Scientist: The target, a bacterial PhoU domain-containing protein, is: MKSKKSVLQKTVSIVHDGKLTQEEALKALRVASQSATEALPAALGKCTTDEERQKVMTDRDLVVLAYLNSLQKTLVQTGALFENTAINLETEAENVRRKAGALTDVTDAINLLTELIRLAASLALAFG

The starting design, a 64-residue minibinder, is: MLNEFEELFKNSESSRKQFLKIFEELIEAFKKAEKKGKLEGPLFREFYEDFKREYRFFIREYAQ

Backbone model:
Amino acid sequence: MKSKKSVLQKTVSIVHDGKLTQEEALKALRVASQSATEALPAALGKCTTDEERQKVMTDRDLVVLAYLNSLQKTLVQTGALFENTAINLETEAENVRRKAGALTDVTDAINLLTELIRLAASLALAFG
Amino acid sequence: MLNEFEELFKNSESSRKQFLKIFEELIEAFKKAEKKGKLEGPLFREFYEDFKREYRFFIREYAQ
Repeated sequence: MKSKKSVLQKTVSIVHDGKLTQEEALKALRVASQSATEALPAALGKCTTDEERQKVMTDRDLVVLAYLNSLQKTLVQTGALFENTAINLETEAENVRRKAGALTDVTDAINLLTELIRLAASLALAFG
Repeated sequence: MLNEFEELFKNSESSRKQFLKIFEELIEAFKKAEKKGKLEGPLFREFYEDFKREYRFFIREYAQ
């Protein structure tokens, strides 16, 4: 439970409690998007068919599109400057890369990406 | 094998269309924010770098 919660896990807890601001949601979407892209080489390396590769690419694309669409809505709606320093995405990207390196098969890779999609969909709700 | 390639291209084309649309919309949104001076914070610069990185990834993976 605990002392090594990633920013993504903390953000999921906040979204589950229903207390996330749009700024926090956008930062978490950014982390989810970068995580999906960082996992991509290892996930593709587990694929043995073009169907599996397509599924992996499509799942990554969905996470990234959720982020980019939410970013566009933020820029159009407010254009406000976010004053806080961004979440430390370099550390989280390295952690995701390590998880991707421990994948055992394509099912694990798809499950990882599916979890990122579910998280991204929940975060995108903050943008209506 | 041909069917697998056709399915891959169909789904890739769907993603290609969605990315092209959002890239165009983001370019316009960034231009408007820049004219209003809203791109001065370091976090917005990071968002702009993200946009450029995803555009380069798109060109590499989908325009070839």

Where do they meet?

Colleague: Mostly along a target helix bearing Val64, Leu65, Leu68, Leu71 and Leu75, with charged Arg30, Arg60 and Asp61 nearby and a loop around Leu81. The binder's second and third helices supply most contacts. All structures and binding effects here come from prediction, not laboratory measurement.

Scientist: Is changing the binder's phenylalanine 30 and phenylalanine 44 to leucine better, worse or the same for binding?

Colleague: Far worse, by prediction. Both rings rest on target Leu75, and Phe44 also reaches Ala80 and Leu81. The smaller leucines may cover that patch poorly, but the variant has no reliable placement to inspect.

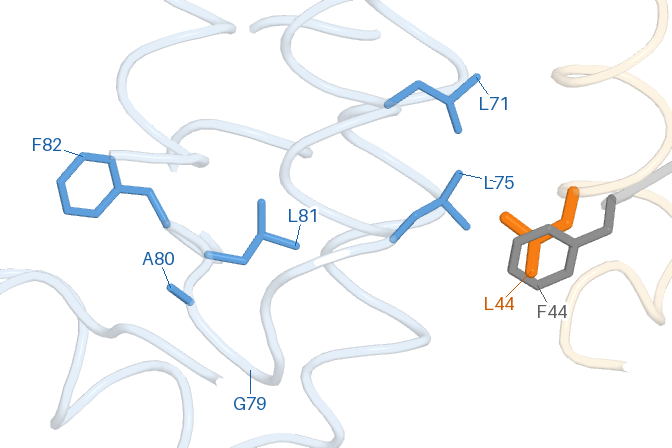
Phenylalanine 44 to leucine near target Leu75 and Leu81, with the old side chain gray, the new orange and target residues blue. Throughout, dashed lines are the polar contacts of just the one model drawn; some don't hold up in repeat predictions, and the text doesn't count them.

Scientist: True or false: with leucine 26 to glutamate and phenylalanine 57 to leucine, binding falls below the current lead, still the starting design.

Colleague: True, it is predicted to bind far less well, with no clear pose. Binder Leu26 sits against target Leu68, Leu71 and Gln72, where burying a charge could be costly. Binder Phe57's fit against target Leu40, Met57 and Arg60 may suffer too.

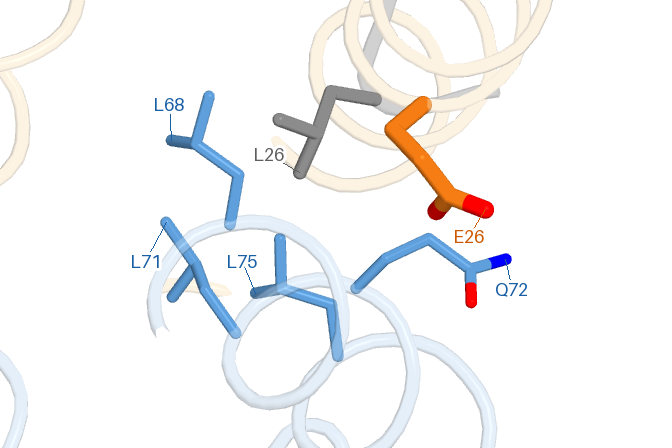
Leucine 26 to glutamate, overlaid on the earlier pose, near target Leu68 and Leu71.

Scientist: Is phenylalanine 44 to leucine with phenylalanine 57 to glycine an improvement?

Colleague: No, a large predicted step backward, and the docking is uncertain. Both substitutions remove rings that touch the target from the third helix. Glycine also tends to destabilize helices, which may add to the loss.

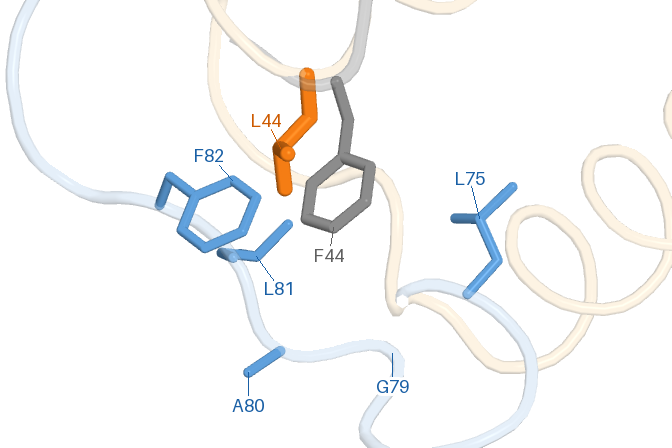
Phenylalanine 44 to leucine, overlaid on the earlier pose, near target Leu75 and Leu81.

Scientist: What do glutamate 4 to asparagine and isoleucine 22 to alanine do to the complex?

Colleague: They are expected to weaken it greatly, leaving no dependable pose. Binder Glu4 has no lasting target contact, whereas Ile22 nestles against target Leu68, Asn69 and Gln72. Trimming it to a methyl group is the likelier cause, though the two aren't separated.

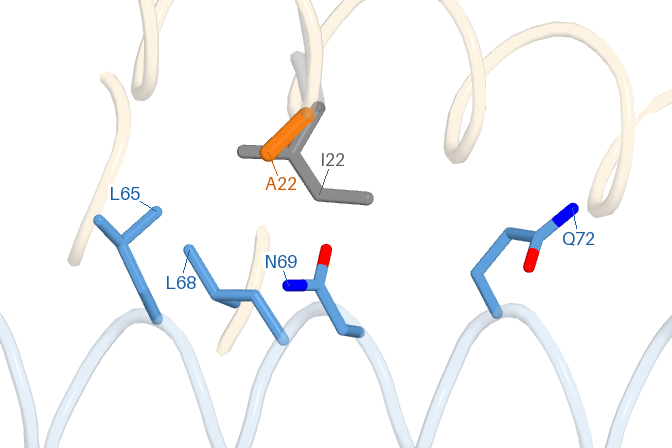
Isoleucine 22 to alanine near target Leu68, Asn69 and Gln72.

Scientist: Is phenylalanine 44 to leucine with glutamate 46 to glutamine an improvement or a regression?

Colleague: A large predicted regression, without a convincing placement. Binder Glu46 forms a salt bridge with target Arg30, which neutral glutamine cannot do. Leucine 44 recurs in these losses, but always with another substitution, so its share is unknown.

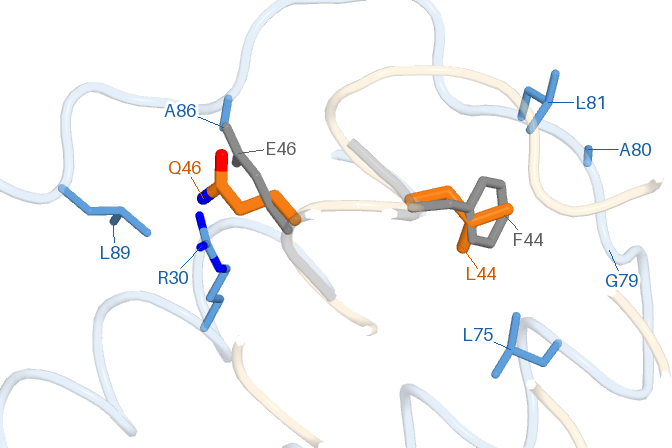
Phenylalanine 44 to leucine and glutamate 46 to glutamine, overlaid on the earlier pose, near target Leu75, Leu81 and Arg30.

Scientist: Is alanine 29 to leucine with phenylalanine 44 to isoleucine better, worse or the same?

Colleague: Much worse in the prediction, with the pose unresolved. Both original binder residues touch target Leu75. Leucine may crowd the space that alanine fits, while isoleucine replaces a flat ring with a branched shape.

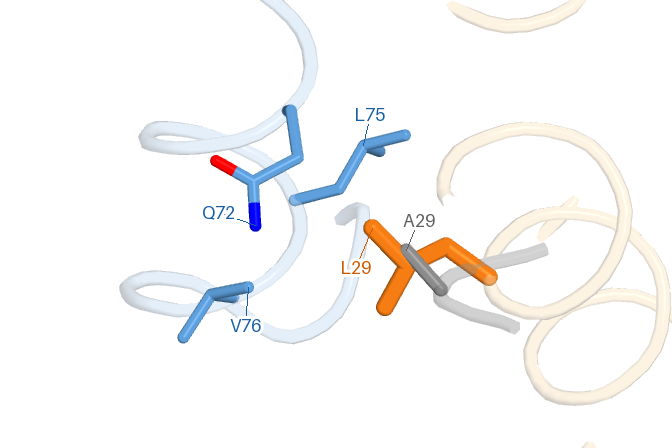
Alanine 29 to leucine near target Gln72, Leu75 and Val76.

Scientist: True or false: methionine 1 to glutamine with phenylalanine 47 to tyrosine lowers binding.

Colleague: False; predicted binding is better, and this becomes the current lead. Binder Tyr47 keeps phenylalanine's contacts with target Leu26, Arg30 and Leu71 and adds Tyr67 and Leu81. Elsewhere, binder Phe5 gains target Ala66 and Ala121, and binder Leu43 gains Glu83. Neither residue at position 1 holds onto the target, so I suspect the tyrosine, whose ring and hydroxyl suit a partly polar surface.

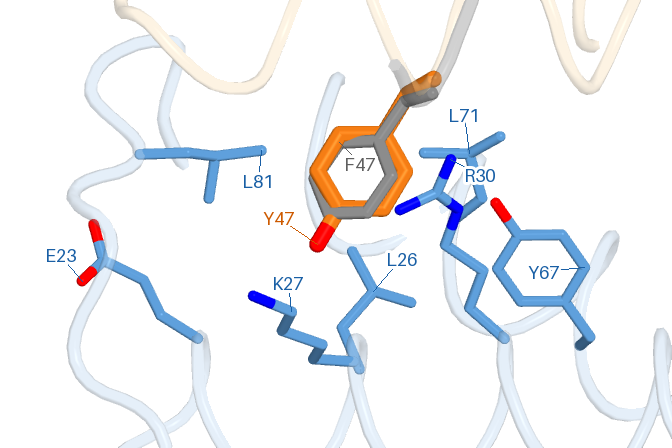
Phenylalanine 47 to tyrosine among target Leu26, Arg30, Tyr67, Leu71 and Leu81.

Scientist: Does leucine 26 to methionine with lysine 38 to glutamine improve on the current lead?

Colleague: No, it is modelled as a big step backward. Binder Met26 keeps target Leu71 and Gln72 but trades Leu68 for Leu75. In the binder's loop, Gln38 keeps target Gly79, hydrogen-bonds to its backbone and adds Ala80. Losing Leu68 may matter, but these contacts hardly explain so large a drop.

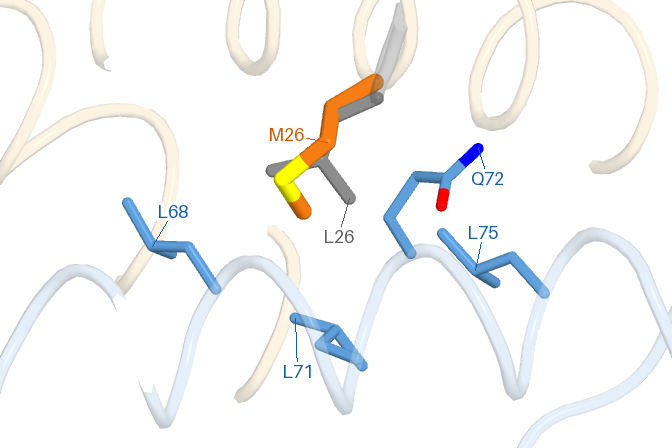
Leucine 26 to methionine near target Leu68, Leu71, Gln72 and Leu75.

Scientist: What do phenylalanine 19 to valine and alanine 29 to phenylalanine do to binding strength?

Colleague: They sharply weaken it, by prediction, and no firm pose emerges. Binder Phe19 spans target Asp61, Val64, Leu65 and Leu68, probably too much surface for valine. A ring at 29 could also crowd target Leu75.

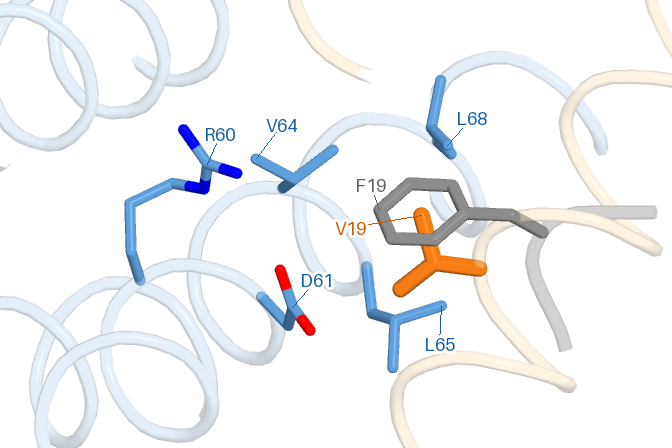
Phenylalanine 19 to valine near target Asp61, Val64, Leu65 and Leu68.

Scientist: Improvement or regression: glutamine 1 to isoleucine with aspartate 50 to phenylalanine?

Colleague: A steep predicted regression, with no trustworthy placement. Binder Gln1 has no stable contact, but Asp50 makes a salt bridge with target Arg30 and a hydrogen bond with Tyr67. Phenylalanine can make neither, and its bulk may not fit there.

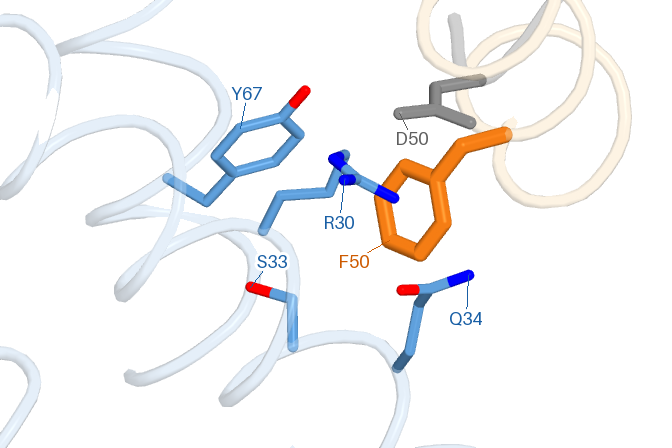
Aspartate 50 to phenylalanine near target Arg30 and Tyr67.

Scientist: How does changing both leucine 26 and phenylalanine 57 to isoleucine compare with the current lead?

Colleague: It is predicted to be far worse, with uncertain docking. Isoleucine is as hydrophobic as binder Leu26 but branches nearer the backbone, so it may fit target Leu68 and Leu71 poorly. Losing binder Phe57's ring against target Leu40 and Arg60 could also contribute.

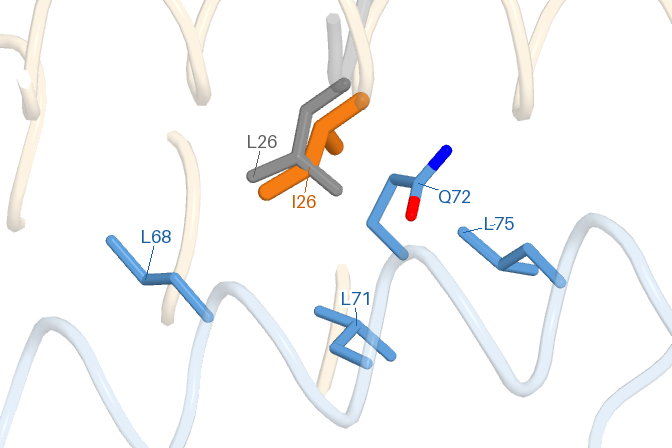
Leucine 26 to isoleucine near target Leu68, Leu71 and Gln72.

Scientist: True or false: leucine 2 to phenylalanine with phenylalanine 5 to isoleucine reduces binding.

Colleague: False; it is expected to bind about as well, and the current lead stays. Binder Leu2 touches target Ile117 and Arg118, and binder Phe5 touches Leu62, Ala66 and Ala121. Neither replacement keeps a lasting contact, suggesting that this end of the binder contributes little.

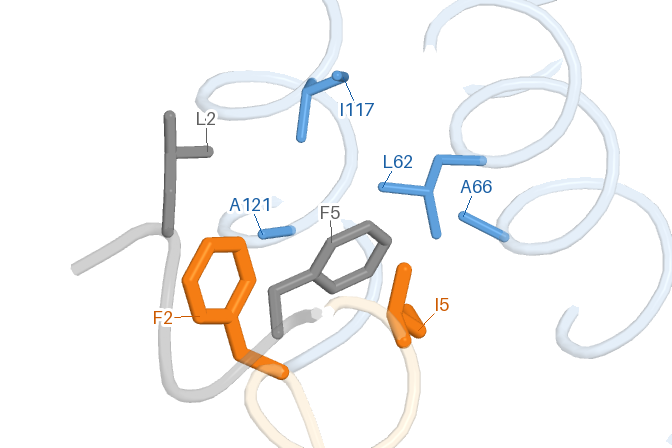
Leucine 2 to phenylalanine and phenylalanine 5 to isoleucine near target Leu62, Ala66, Ile117 and Ala121, with the old binder overlaid on the new pose.

Scientist: Is glutamine 1 to histidine with glutamate 25 to alanine an improvement?

Colleague: No, it is predicted to be on par, so neither is kept. Binder His1 only grazes target Leu125. Binder Ala25 still meets target Gln72, as glutamate does, so the charge there seems dispensable.

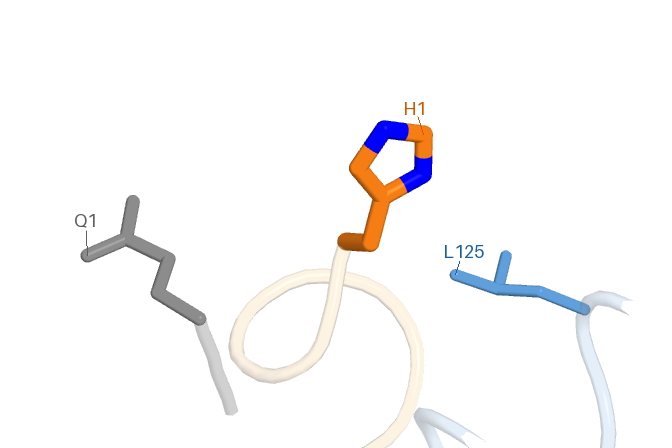
Glutamine 1 to histidine near target Leu125, with the old binder overlaid on the new pose.

Scientist: What do tyrosine 47 to phenylalanine and phenylalanine 57 to tyrosine do to the complex?

Colleague: They weaken it in the prediction. Binder Phe47 loses target Leu81, and binder Tyr57 keeps Arg60 but loses Leu40. Contacts from binder Leu43 to target Glu83 and binder Tyr62 to target Met57 also vanish. That fits a useful hydroxyl at 47, without isolating it.

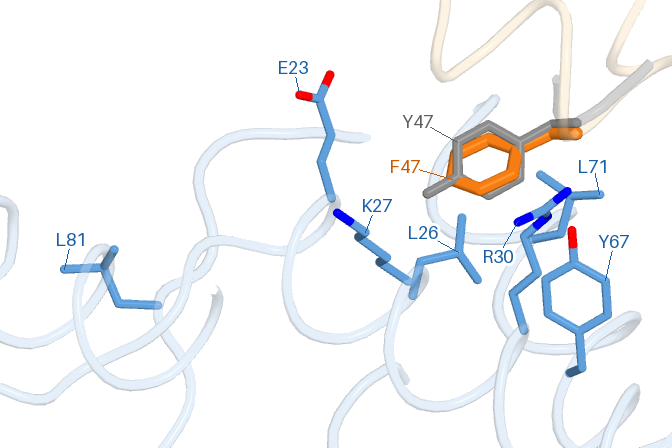
Tyrosine 47 to phenylalanine near target Leu26, Arg30, Tyr67 and Leu81.

Scientist: Is phenylalanine 44 to alanine with glutamate 54 to arginine an improvement or a regression?

Colleague: A predicted improvement, making it the current lead. The binder shifts position. Its residue 44 leaves target Leu75 for Leu81, and its backbone at 43 and 44 hydrogen-bonds to target Glu83. Binder Arg54 gives up glutamate's salt bridge to target Arg60 and contact with Val64, instead hydrogen-bonding to Ser33 and lying against Tyr67. Binder Phe30 gains target Leu81 and Lys38 gains Ala80, while binder Tyr47 loses Leu71 and Asp50 loses its salt bridge and hydrogen bond.

So a ring at 44 isn't essential. Alanine may allow a closer approach to the target's loop than leucine or isoleucine, but long-reaching arginine could equally drive the shift.

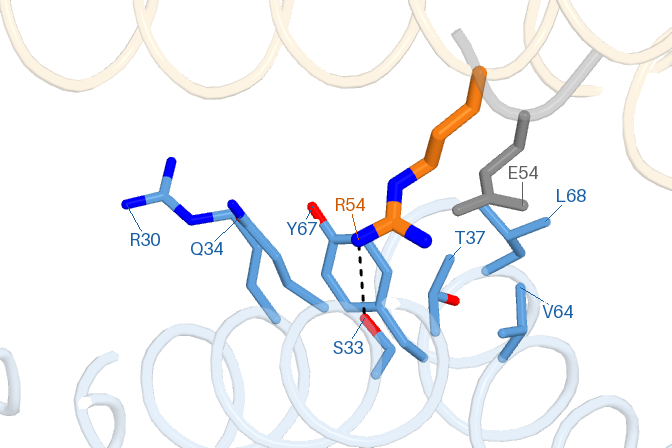
Glutamate 54 to arginine near target Ser33, Val64 and Tyr67.

Scientist: Is glutamate 6 to arginine with phenylalanine 19 to tryptophan better, worse or the same?

Colleague: Worse, as modelled. Binder position 6 stays clear of the target, and Trp19 keeps phenylalanine's partners, target Asp61, Val64, Leu65 and Leu68. However, binder Gln18 loses target Leu65, and Ile22 loses Asn69 and Gln72. The larger ring may prop the second helix away.

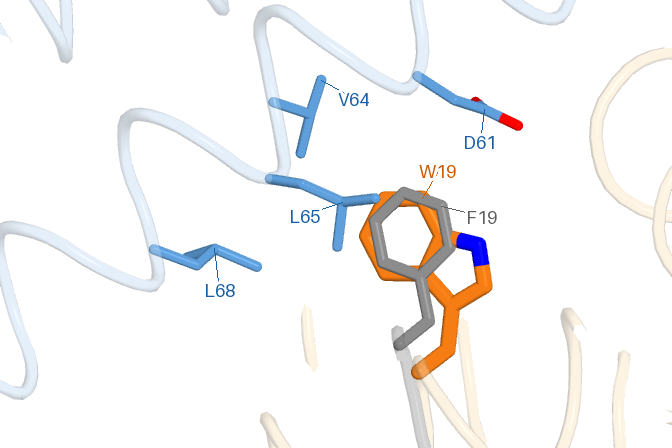
Phenylalanine 19 to tryptophan near target Asp61, Val64, Leu65 and Leu68.

Scientist: Which design is best overall?

Colleague: The current lead, with a confidently modelled interface and far better predicted binding than the start. It carries methionine 1 to glutamine, phenylalanine 44 to alanine, phenylalanine 47 to tyrosine and glutamate 54 to arginine: QLNEFEELFKNSESSRKQFLKIFEELIEAFKKAEKKGKLEGPLAREYYEDFKRRYRFFIREYAQ

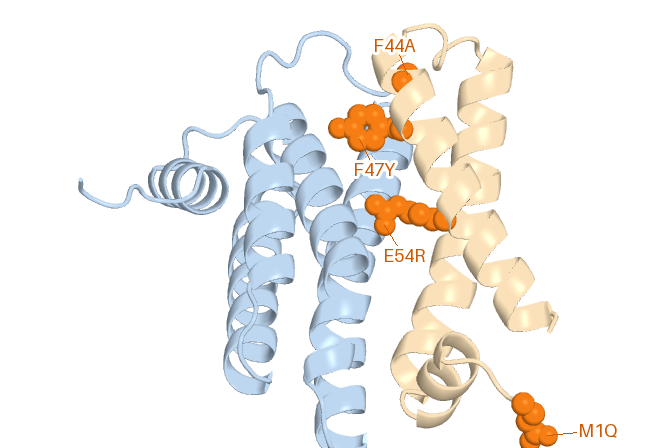
The final complex, target pale blue and binder pale orange, with side chains that differ from the start as orange spheres.

Scientist: What does this target want from a binder?

Colleague: The predictions favor closely fitted hydrophobic side chains along the target's stripe from Val64 to Leu75: binder Phe19, Ile22, Phe23, Leu26 and Phe30, with small Ala29 beside them. On the third helix, they favor Tyr47, which covers target Leu26, Arg30, Tyr67 and Leu81 and hydrogen-bonds to Lys27's backbone, flanked by acidic Glu46 and Asp50 at target Arg30. They favor binder Ala44 and Arg54 as a pair, with backbone hydrogen bonds to target Glu83 and arginine reaching Ser33. Binder positions 1, 2, 5 and 25 appear tolerant.

Because substitutions come in pairs, individual preferences remain inferences. Still, the predictions argue against resizing binder Phe19, shrinking Ile22, replacing Leu26, enlarging Ala29, putting leucine or isoleucine at 44, neutralizing Glu46 or putting a hydrophobic ring at 50.